Student: How does a binder grip a surface where exposed methionines and aromatic rings lie beside a cluster of acidic side chains? That is the problem at this site on a thioredoxin from the Terrabacteria group, and our starting point is a 90-residue minibinder.

The target: MDLKNIENSNINLILEKNKVIILEFYTAWCPTCKMVAMALEEFEENHPEVFVLQVNADEFKDIANIYKVRTAPTILFIYHSNIYESHQGFIDVEELEEIINRIPKE

The starting binder: GDDEEEEEKLKFYRKIIPIIRKAIKRFRSKRLRRMYIFFIERYLEKIEDPEELKDFITFLLEQLLKHFRKEKSDEEIIEILRDLLDILDQ

Computed backbone of the complex, before any changes:
């Protein structure tokens, strides 16, 4: 889901309602970001417990600054509203699963 | 000629796409195969800028090597490379 399509761009509500979030920051002219988007689509099919949120870093510069995002793509793995792990650059579906599987299952 | 040179580069890079597709089919993971094939079909085959296509091909070759080194013995990798070279000679 893209933050631009969420009412009032309310990222705080998403953080409150979801235990496990993948937050992906992208830019418009980013071929690697396109590949990450496809990896996230594949990942989501088998992971309904994980909320995938995509954020255009140029449209939401304030949010990108809060998370200290300096490059695209940047993928943040969030557990209970805190960053569990940060990944810069391309990530495929197997790498997404490896990281998610390391997150505690409470 | 810039136009003729760009068309020849594009033709060459497009000949590499089916080779990459065949190599991706050798991944053990069905989900990796699906992800990379989807990218090729939805995006890569539609690229008309030869430098953009070259960059993606280079990136995909790097991903192929990364996963082959995880999944396959040196002998298996050599066999795959030999098969792919045969395709280029056609």
């Amino acid at each position: 889901m893209d933050l631009k399509n969420i009412e009032n761009s309310n990222i705080n509500l998403i953080l409150e309602k979801n235990k496990v979030i993948i937050l992906e920051f992208y830019t418009a002219w980013c071929p690697t970001c396109k590949m990450v988007a496809m990896a996230l689509e594949e990942f989501e099919e088998n992971h309904p417990e994980v909320f995938v949120l995509q954020v255009n870093a140029d449209e939401f510069k304030d949010i990108a600054n809060i998370y200290k995002v300096r490059t695209a793509p940047t993928i943040l793995f969030i557990y209970h509203s805190n960053i569990y792990e940060s990944h810069q650059g391309f990530i495929d579906v197997e790498e997404l699963e490896e990281i998610i599987n390391r997150i505690p299952k409470e | 000629g810039d136009d003729e040179e760009e068309e020849e580069k594009l033709k060459f890079y497009r000949k590499i796409i089916p080779i990459i597709r065949k190599a991706i089919k050798r991944f053990r993971s069905k989900r990796l195969r699906r992800m990379y094939i989807f990218f090729i079909e939805r995006y890569l085959e539609k690229i008309e800028d030869p430098e953009e296509l070259k960059d993606f091909i280079t990136f995909l070759l790097e991903q192929l090597l990364k996963h082959f080194r995880k999944e396959k013995s040196d002998e298996e990798i050599i066999e795959i490379l030999r098969d792919l070279l045969d395709i280029l000679d056609q």

Tutor: Covering nonpolar groups generally pays, while burying a charge without a partner is costly. All the structures and binding outcomes here are computed, and none has been measured.

Student: The starting binder has no reliable placement, so its contacts are unknown. What happens to binding with phenylalanine in place of its Tyr36, in helix 2, and aspartate in place of Lys66, in helix 3?

Tutor: Predicted binding gets weaker. This mutant has no reliable placement either, so contacts cannot explain it.

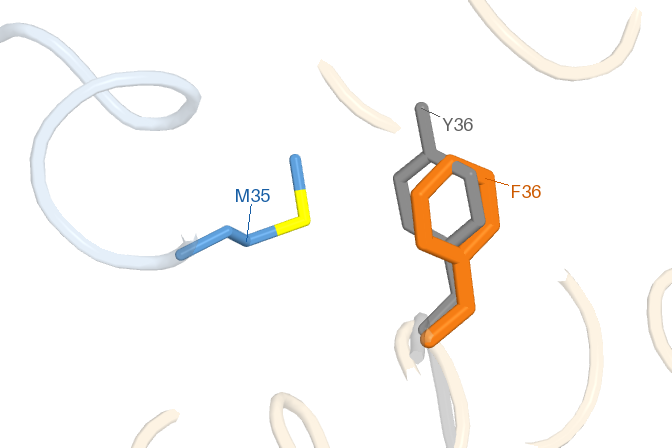
Phenylalanine in place of binder Tyr36 near target Met35, with the old binder laid onto the new pose, the old side chain gray, the new one orange and target residues blue. Each close-up shows one of several predicted models, with close polar atoms joined by dashes; the text follows the consensus of the predictions, so the two can differ.

Student: With glycine in place of the binder's Ser29, in a loop, and tyrosine in place of Arg34, in helix 2, does it hold on any differently?

Tutor: Yes, it is predicted to hold less well. Its position remains uncertain, and so does the cause.

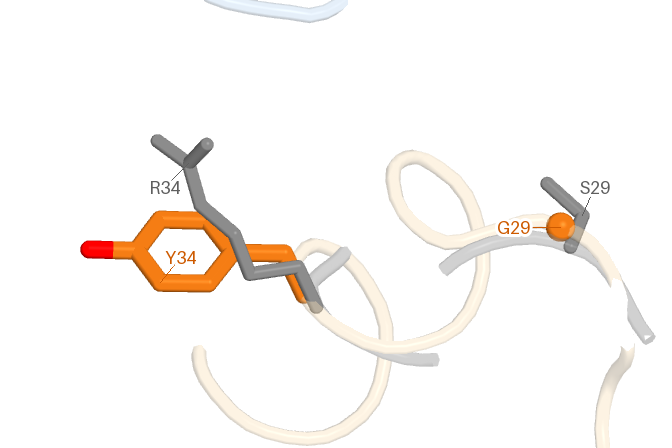
Glycine in place of binder Ser29 and tyrosine in place of Arg34, with the old binder laid onto the new pose and no target residue close enough to draw.

Student: Is methionine in place of the binder's Leu32, in helix 2, bad news for binding?

Tutor: Yes, computed binding suffers, again without a trustworthy complex to interpret. The starting sequence remains the working design.

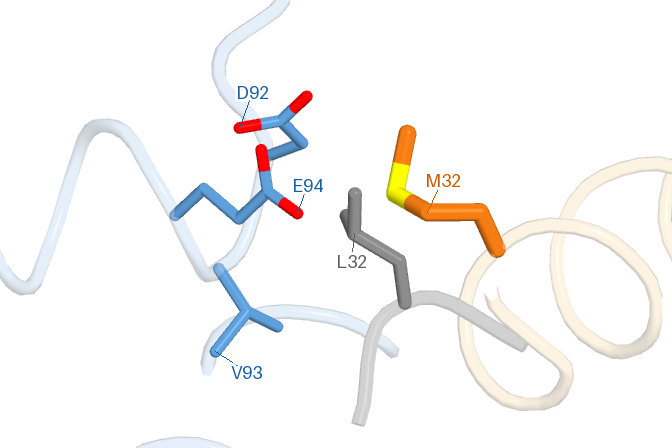
Methionine in place of binder Leu32, with target Asp92, Val93 and Glu94.

Student: Will the target be bound less tightly with lysine in place of the binder's Phe38, in helix 2, and valine in place of Phe59, in helix 3?

Tutor: No, more tightly in the prediction, and the binder now has a credible placement. Lys38 lies against target Met38 and forms salt bridges with Glu41, Glu42 and Glu45. Val59 nestles against target Pro31, Thr32 and Met35. Lysine plausibly complements the acidic patch while valine fits where a ring may be too bulky, but neither can be credited alone. Both enter the working design.

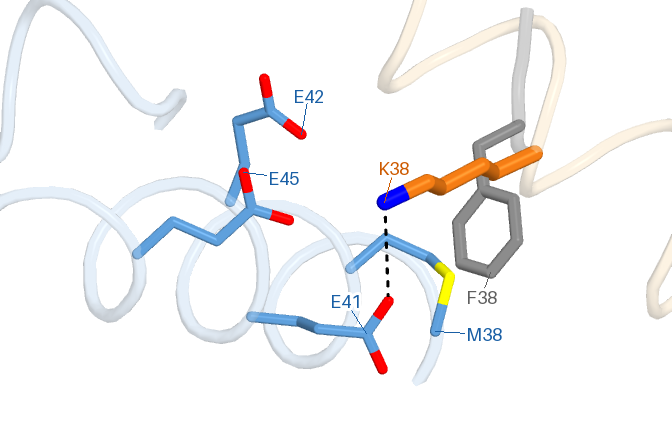
Lysine in place of binder Phe38, with target Met38, Glu41, Glu42 and Glu45.

Student: Binder Arg42, in helix 2, touches target Met38 and pairs with Glu41, while binder Leu60, in helix 3, meets target Met35. What do glutamate in place of Arg42 and tyrosine in place of Leu60 do to the interaction?

Tutor: They loosen the modelled interaction. Each new side chain only grazes its methionine, and the bridge to Glu41 disappears. Binder Arg31 switches from target Glu97 to Asp92, while binder Ser29 and Leu32 lose contact with target Glu94 and Asp92, respectively. Repulsion between acids is a likely contributor, though the tyrosine may matter too.

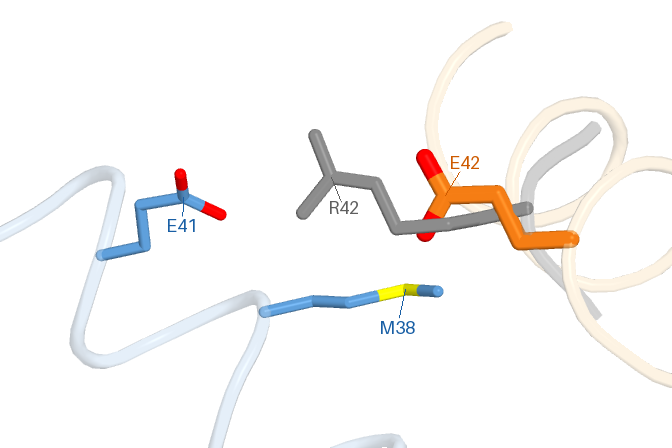
Glutamate in place of binder Arg42, with target Met38 and Glu41.

Student: Binder Leu32 rests against target Asp92 and Glu94. Does alanine in place of Leu32 reduce affinity?

Tutor: No, predicted affinity stays about level, and the working design keeps leucine. Alanine still touches Glu94, and new contacts may offset the trimming: binder Tyr36 hydrogen-bonds to target Asp92, and binder Arg31 and Phe56 reach target Asn46 and Met35, respectively.

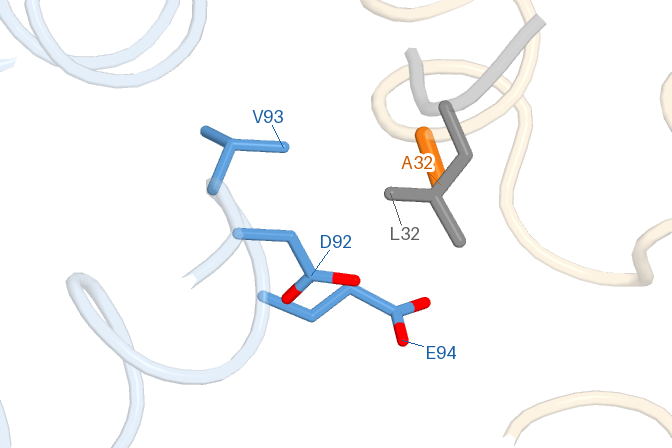
Alanine in place of binder Leu32, with target Asp92, Val93 and Glu94.

Student: Binder Arg42 meets target Met38 and Glu41, and binder Val59 meets target Pro31, Thr32 and Met35. What happens with tyrosine in place of Arg42 and serine in place of Val59?

Tutor: Predicted binding gets far weaker, and the binder's placement becomes uncertain. Giving up a salt bridge and a nonpolar contact together probably costs too much, though their shares cannot be separated.

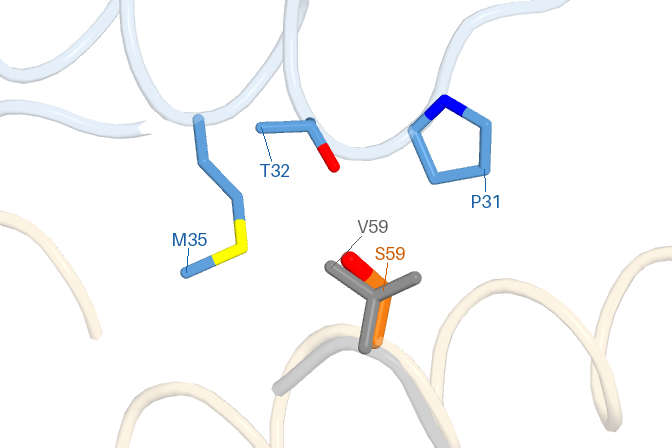
Serine in place of binder Val59, with the mutant laid onto the earlier design's pose beside target Pro31, Thr32 and Met35.

Student: Binder Gln63, in helix 3, lies against target Met35 and Phe90. With methionine in place of Gln63, does the binder hold on any differently?

Tutor: Not really; the computed hold is much as before, and glutamine stays. Methionine touches the same two residues, binder His67 reaches target Phe90, and binder Lys70 pairs with target Asp92. A greasier side chain of similar length apparently adds little.

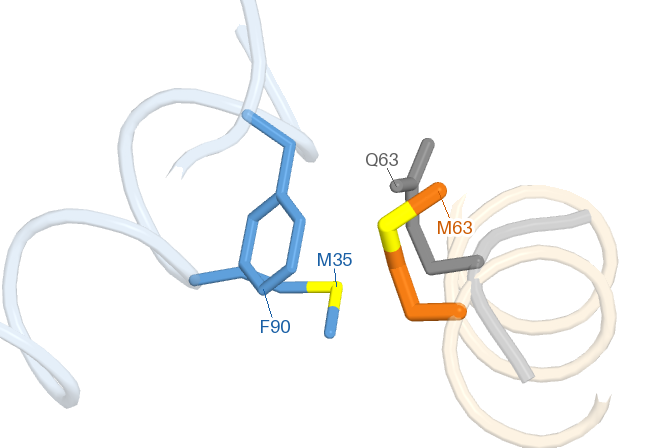
Methionine in place of binder Gln63, with target Met35 and Phe90.

Student: Binder Phe39, in helix 2, covers target Lys34, Met35 and Met38, and binder Val59 sits on target Pro31, Thr32 and Met35. Are aspartate in place of Phe39 and glycine in place of Val59 bad news?

Tutor: Yes, predicted binding suffers badly, with no dependable complex left. Aspartate would put a charge against methionines, while glycine removes packing and can destabilize a helix. Either or both could be responsible.

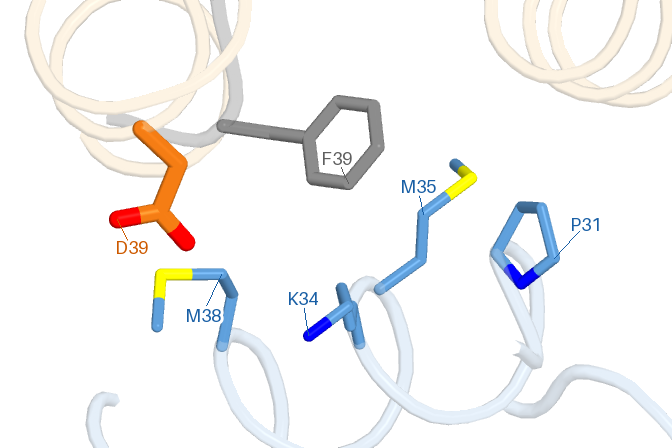
Aspartate in place of binder Phe39, with the mutant laid onto the earlier design's pose beside target Pro31, Lys34, Met35 and Met38.

Student: Binder Tyr36 touches target Met35. Will the target be bound less tightly with tryptophan in place of Tyr36?

Tutor: No, about equally tightly in the model, so tyrosine stays. Tryptophan keeps that contact, while the binder's own Met35 leaves target Asp92. There seems to be room for a larger ring but no reward.

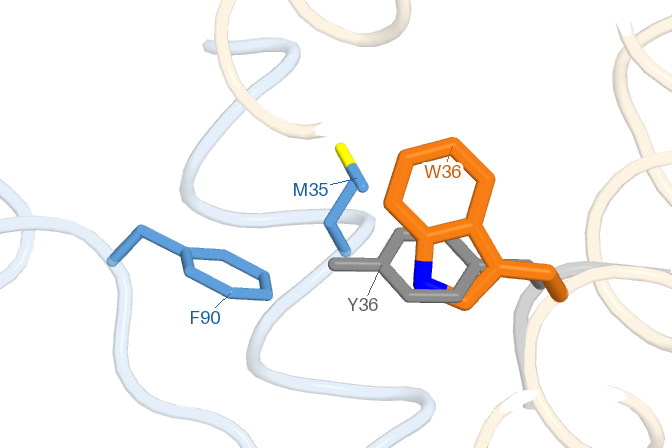
Tryptophan in place of binder Tyr36, with target Met35 and Phe90.

Student: Now that binder Leu32 lies against target Asp92 and Glu94, what does methionine in place of Leu32 do to the interaction?

Tutor: Nothing notable; the predicted interaction holds, and leucine stays. Methionine touches target Asp92 and Val93, binder Met35 reaches target Phe90, and binder Lys70 pairs with target Asp92. This substitution fares worse in the starting binder, but here both it and alanine are tolerated, suggesting an undemanding position.

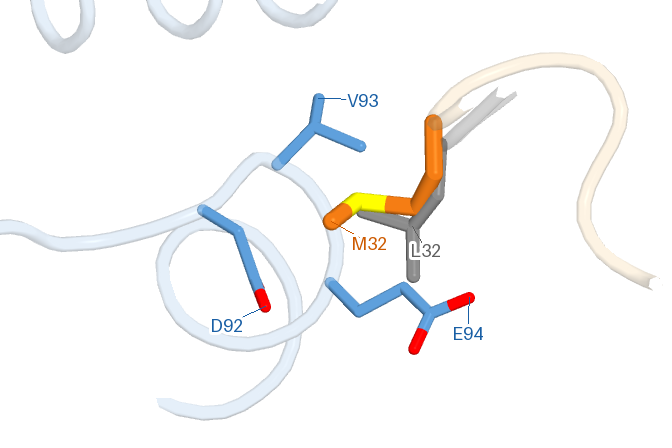
Methionine in place of binder Leu32, with target Asp92, Val93 and Glu94.

Student: Binder Glu52, in helix 3, just brushes target Trp29. Does arginine in place of Glu52 reduce affinity?

Tutor: No, expected affinity is about the same, and the substitution is not kept. Arginine lies against Trp29, and binder His67 and Lys70 gain contacts with target Phe90 and Asp92, respectively. Losses elsewhere, including the bridge from binder Lys38 to target Glu42, may cancel those gains.

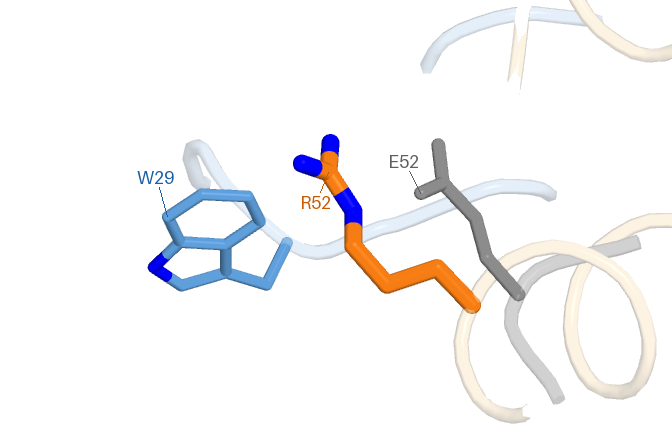
Arginine in place of binder Glu52, with target Trp29.

Student: Binder Phe56, in helix 3, rests on target Pro31 and Lys34. What happens to binding with arginine in place of Phe56?

Tutor: It gets far weaker in the prediction, and the binder no longer docks convincingly. This time one substitution is responsible. The ring probably covers the proline and the lysine's hydrocarbon stem, whereas arginine would bring a positive charge near another.

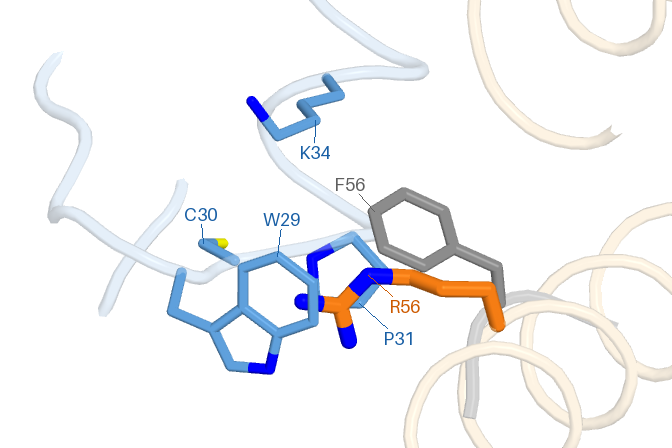
Arginine in place of binder Phe56, with the mutant laid onto the earlier design's pose beside target Trp29, Cys30, Pro31 and Lys34.

Student: Binder Gln63 still contacts target Met35 and Phe90. With alanine in place of Gln63, does the binder hold on any differently?

Tutor: Yes, it is predicted to hold on better, and alanine joins the working design. It touches both residues, although binder Met35 loses target Asp92. Since methionine at position 63 makes little difference, the benefit may come from smaller size, letting the helix settle comfortably, or from alanine's strong helical preference.

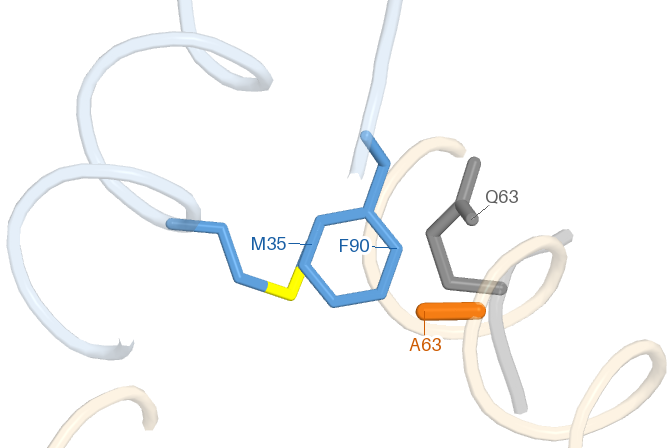
Alanine in place of binder Gln63, with target Met35 and Phe90.

Student: Binder Glu52 now has no consistent partner on the target. Is isoleucine in place of Glu52 bad news?

Tutor: No, good news: computed binding rises, and isoleucine is carried forward. It has no consistent partner either, and binder Lys70 loses a bridge to target Glu95, so the contacts don't explain the gain.

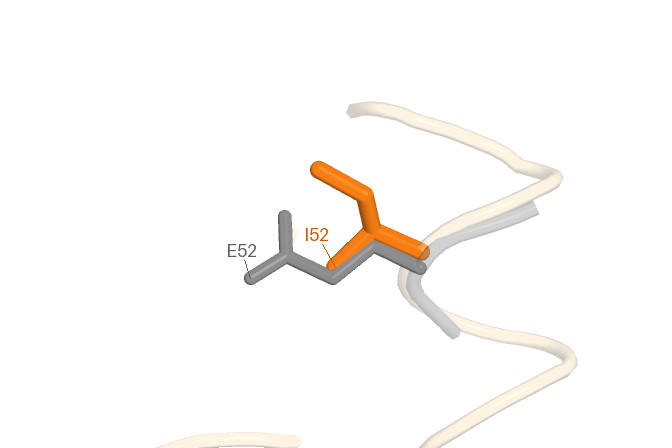
Isoleucine in place of binder Glu52, with no target residue close enough to draw.

Student: Binder Lys66 forms a salt bridge with target Glu95. Will the target be bound less tightly with arginine in place of Lys66?

Tutor: No, about equally tightly by prediction, so lysine stays. Arginine preserves the bridge, binder Lys70 also pairs with Glu95, and binder Met35 touches target Val93. Either positive side chain seems to serve.

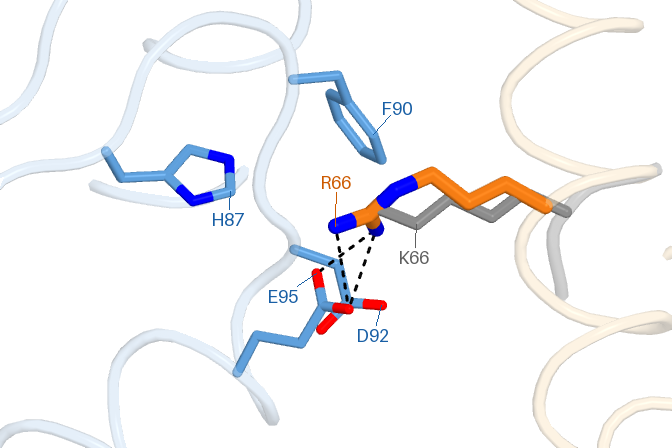
Arginine in place of binder Lys66, with target His87, Phe90, Asp92 and Glu95.

Student: Binder Met35 is now modelled against target Met38, Ala39, Glu42 and Asp92, and binder Phe56 against target Pro31 and Lys34. Say what phenylalanine in place of Met35 and tyrosine in place of Phe56 do to the interaction.

Tutor: They tighten the predicted interaction, and both are kept. Phe35 spans target Met38, Ala39 and Phe90, while Tyr56 retains the old ring's partners. Binder Tyr43 reaches target Met38, binder Ile52 meets target Trp29, and binder Lys66 hydrogen-bonds to the backbone of target Phe90. Binder Arg34 and Lys38 lose their bridges to target Glu42. Better nonpolar packing may outweigh those losses, but neither substitution is tested alone.

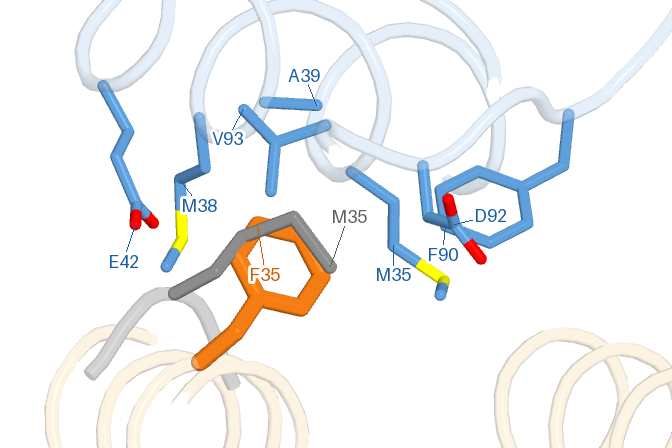
Phenylalanine in place of binder Met35, with target Met35, Met38, Ala39, Glu42, Phe90, Asp92 and Val93.

Student: Which design comes out best overall?

Tutor: The working design with Phe35, Lys38, Ile52, Tyr56, Val59 and Ala63. Its predicted binding is far better than the starting binder's, and its interface is modelled with confidence.

Its sequence: GDDEEEEEKLKFYRKIIPIIRKAIKRFRSKRLRRFYIKFIERYLEKIEDPEILKDYITVLLEALLKHFRKEKSDEEIIEILRDLLDILDQ

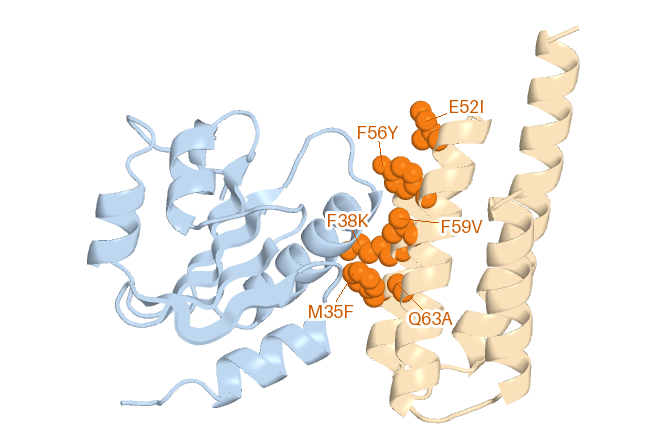
The whole final complex, with the target pale blue, the binder pale orange and side chains that differ from the start as orange spheres.

Student: So what does this target want from a binder?

Tutor: The predictions favor a nonpolar face on binder helices 2 and 3, covering target Pro31, Met35, Met38 and Phe90. On the binder, that means aromatic rings at 35, 39 and 56, a compact valine at 59 and a small alanine at 63. Isoleucine at 52 helps for unclear reasons. Single substitutions support the choices at 52 and 63 and a ring over arginine at 56; the others rest on paired changes and modelled contacts.

Around that face, the predictions favor positive side chains: binder 38 and 42 toward target Glu41, binder 31 toward target Glu42 and Glu97, and binder 66 and 70 toward target Glu95. Extra salt bridges do not reliably help, and once the binder is placed, its positions 32 and 36 tolerate the replacements tried. Avoid arginine at 56 and, on the less direct evidence of paired changes, an acid at 39, loss of the positive charge at 42, and serine, glycine or bulky phenylalanine at 59.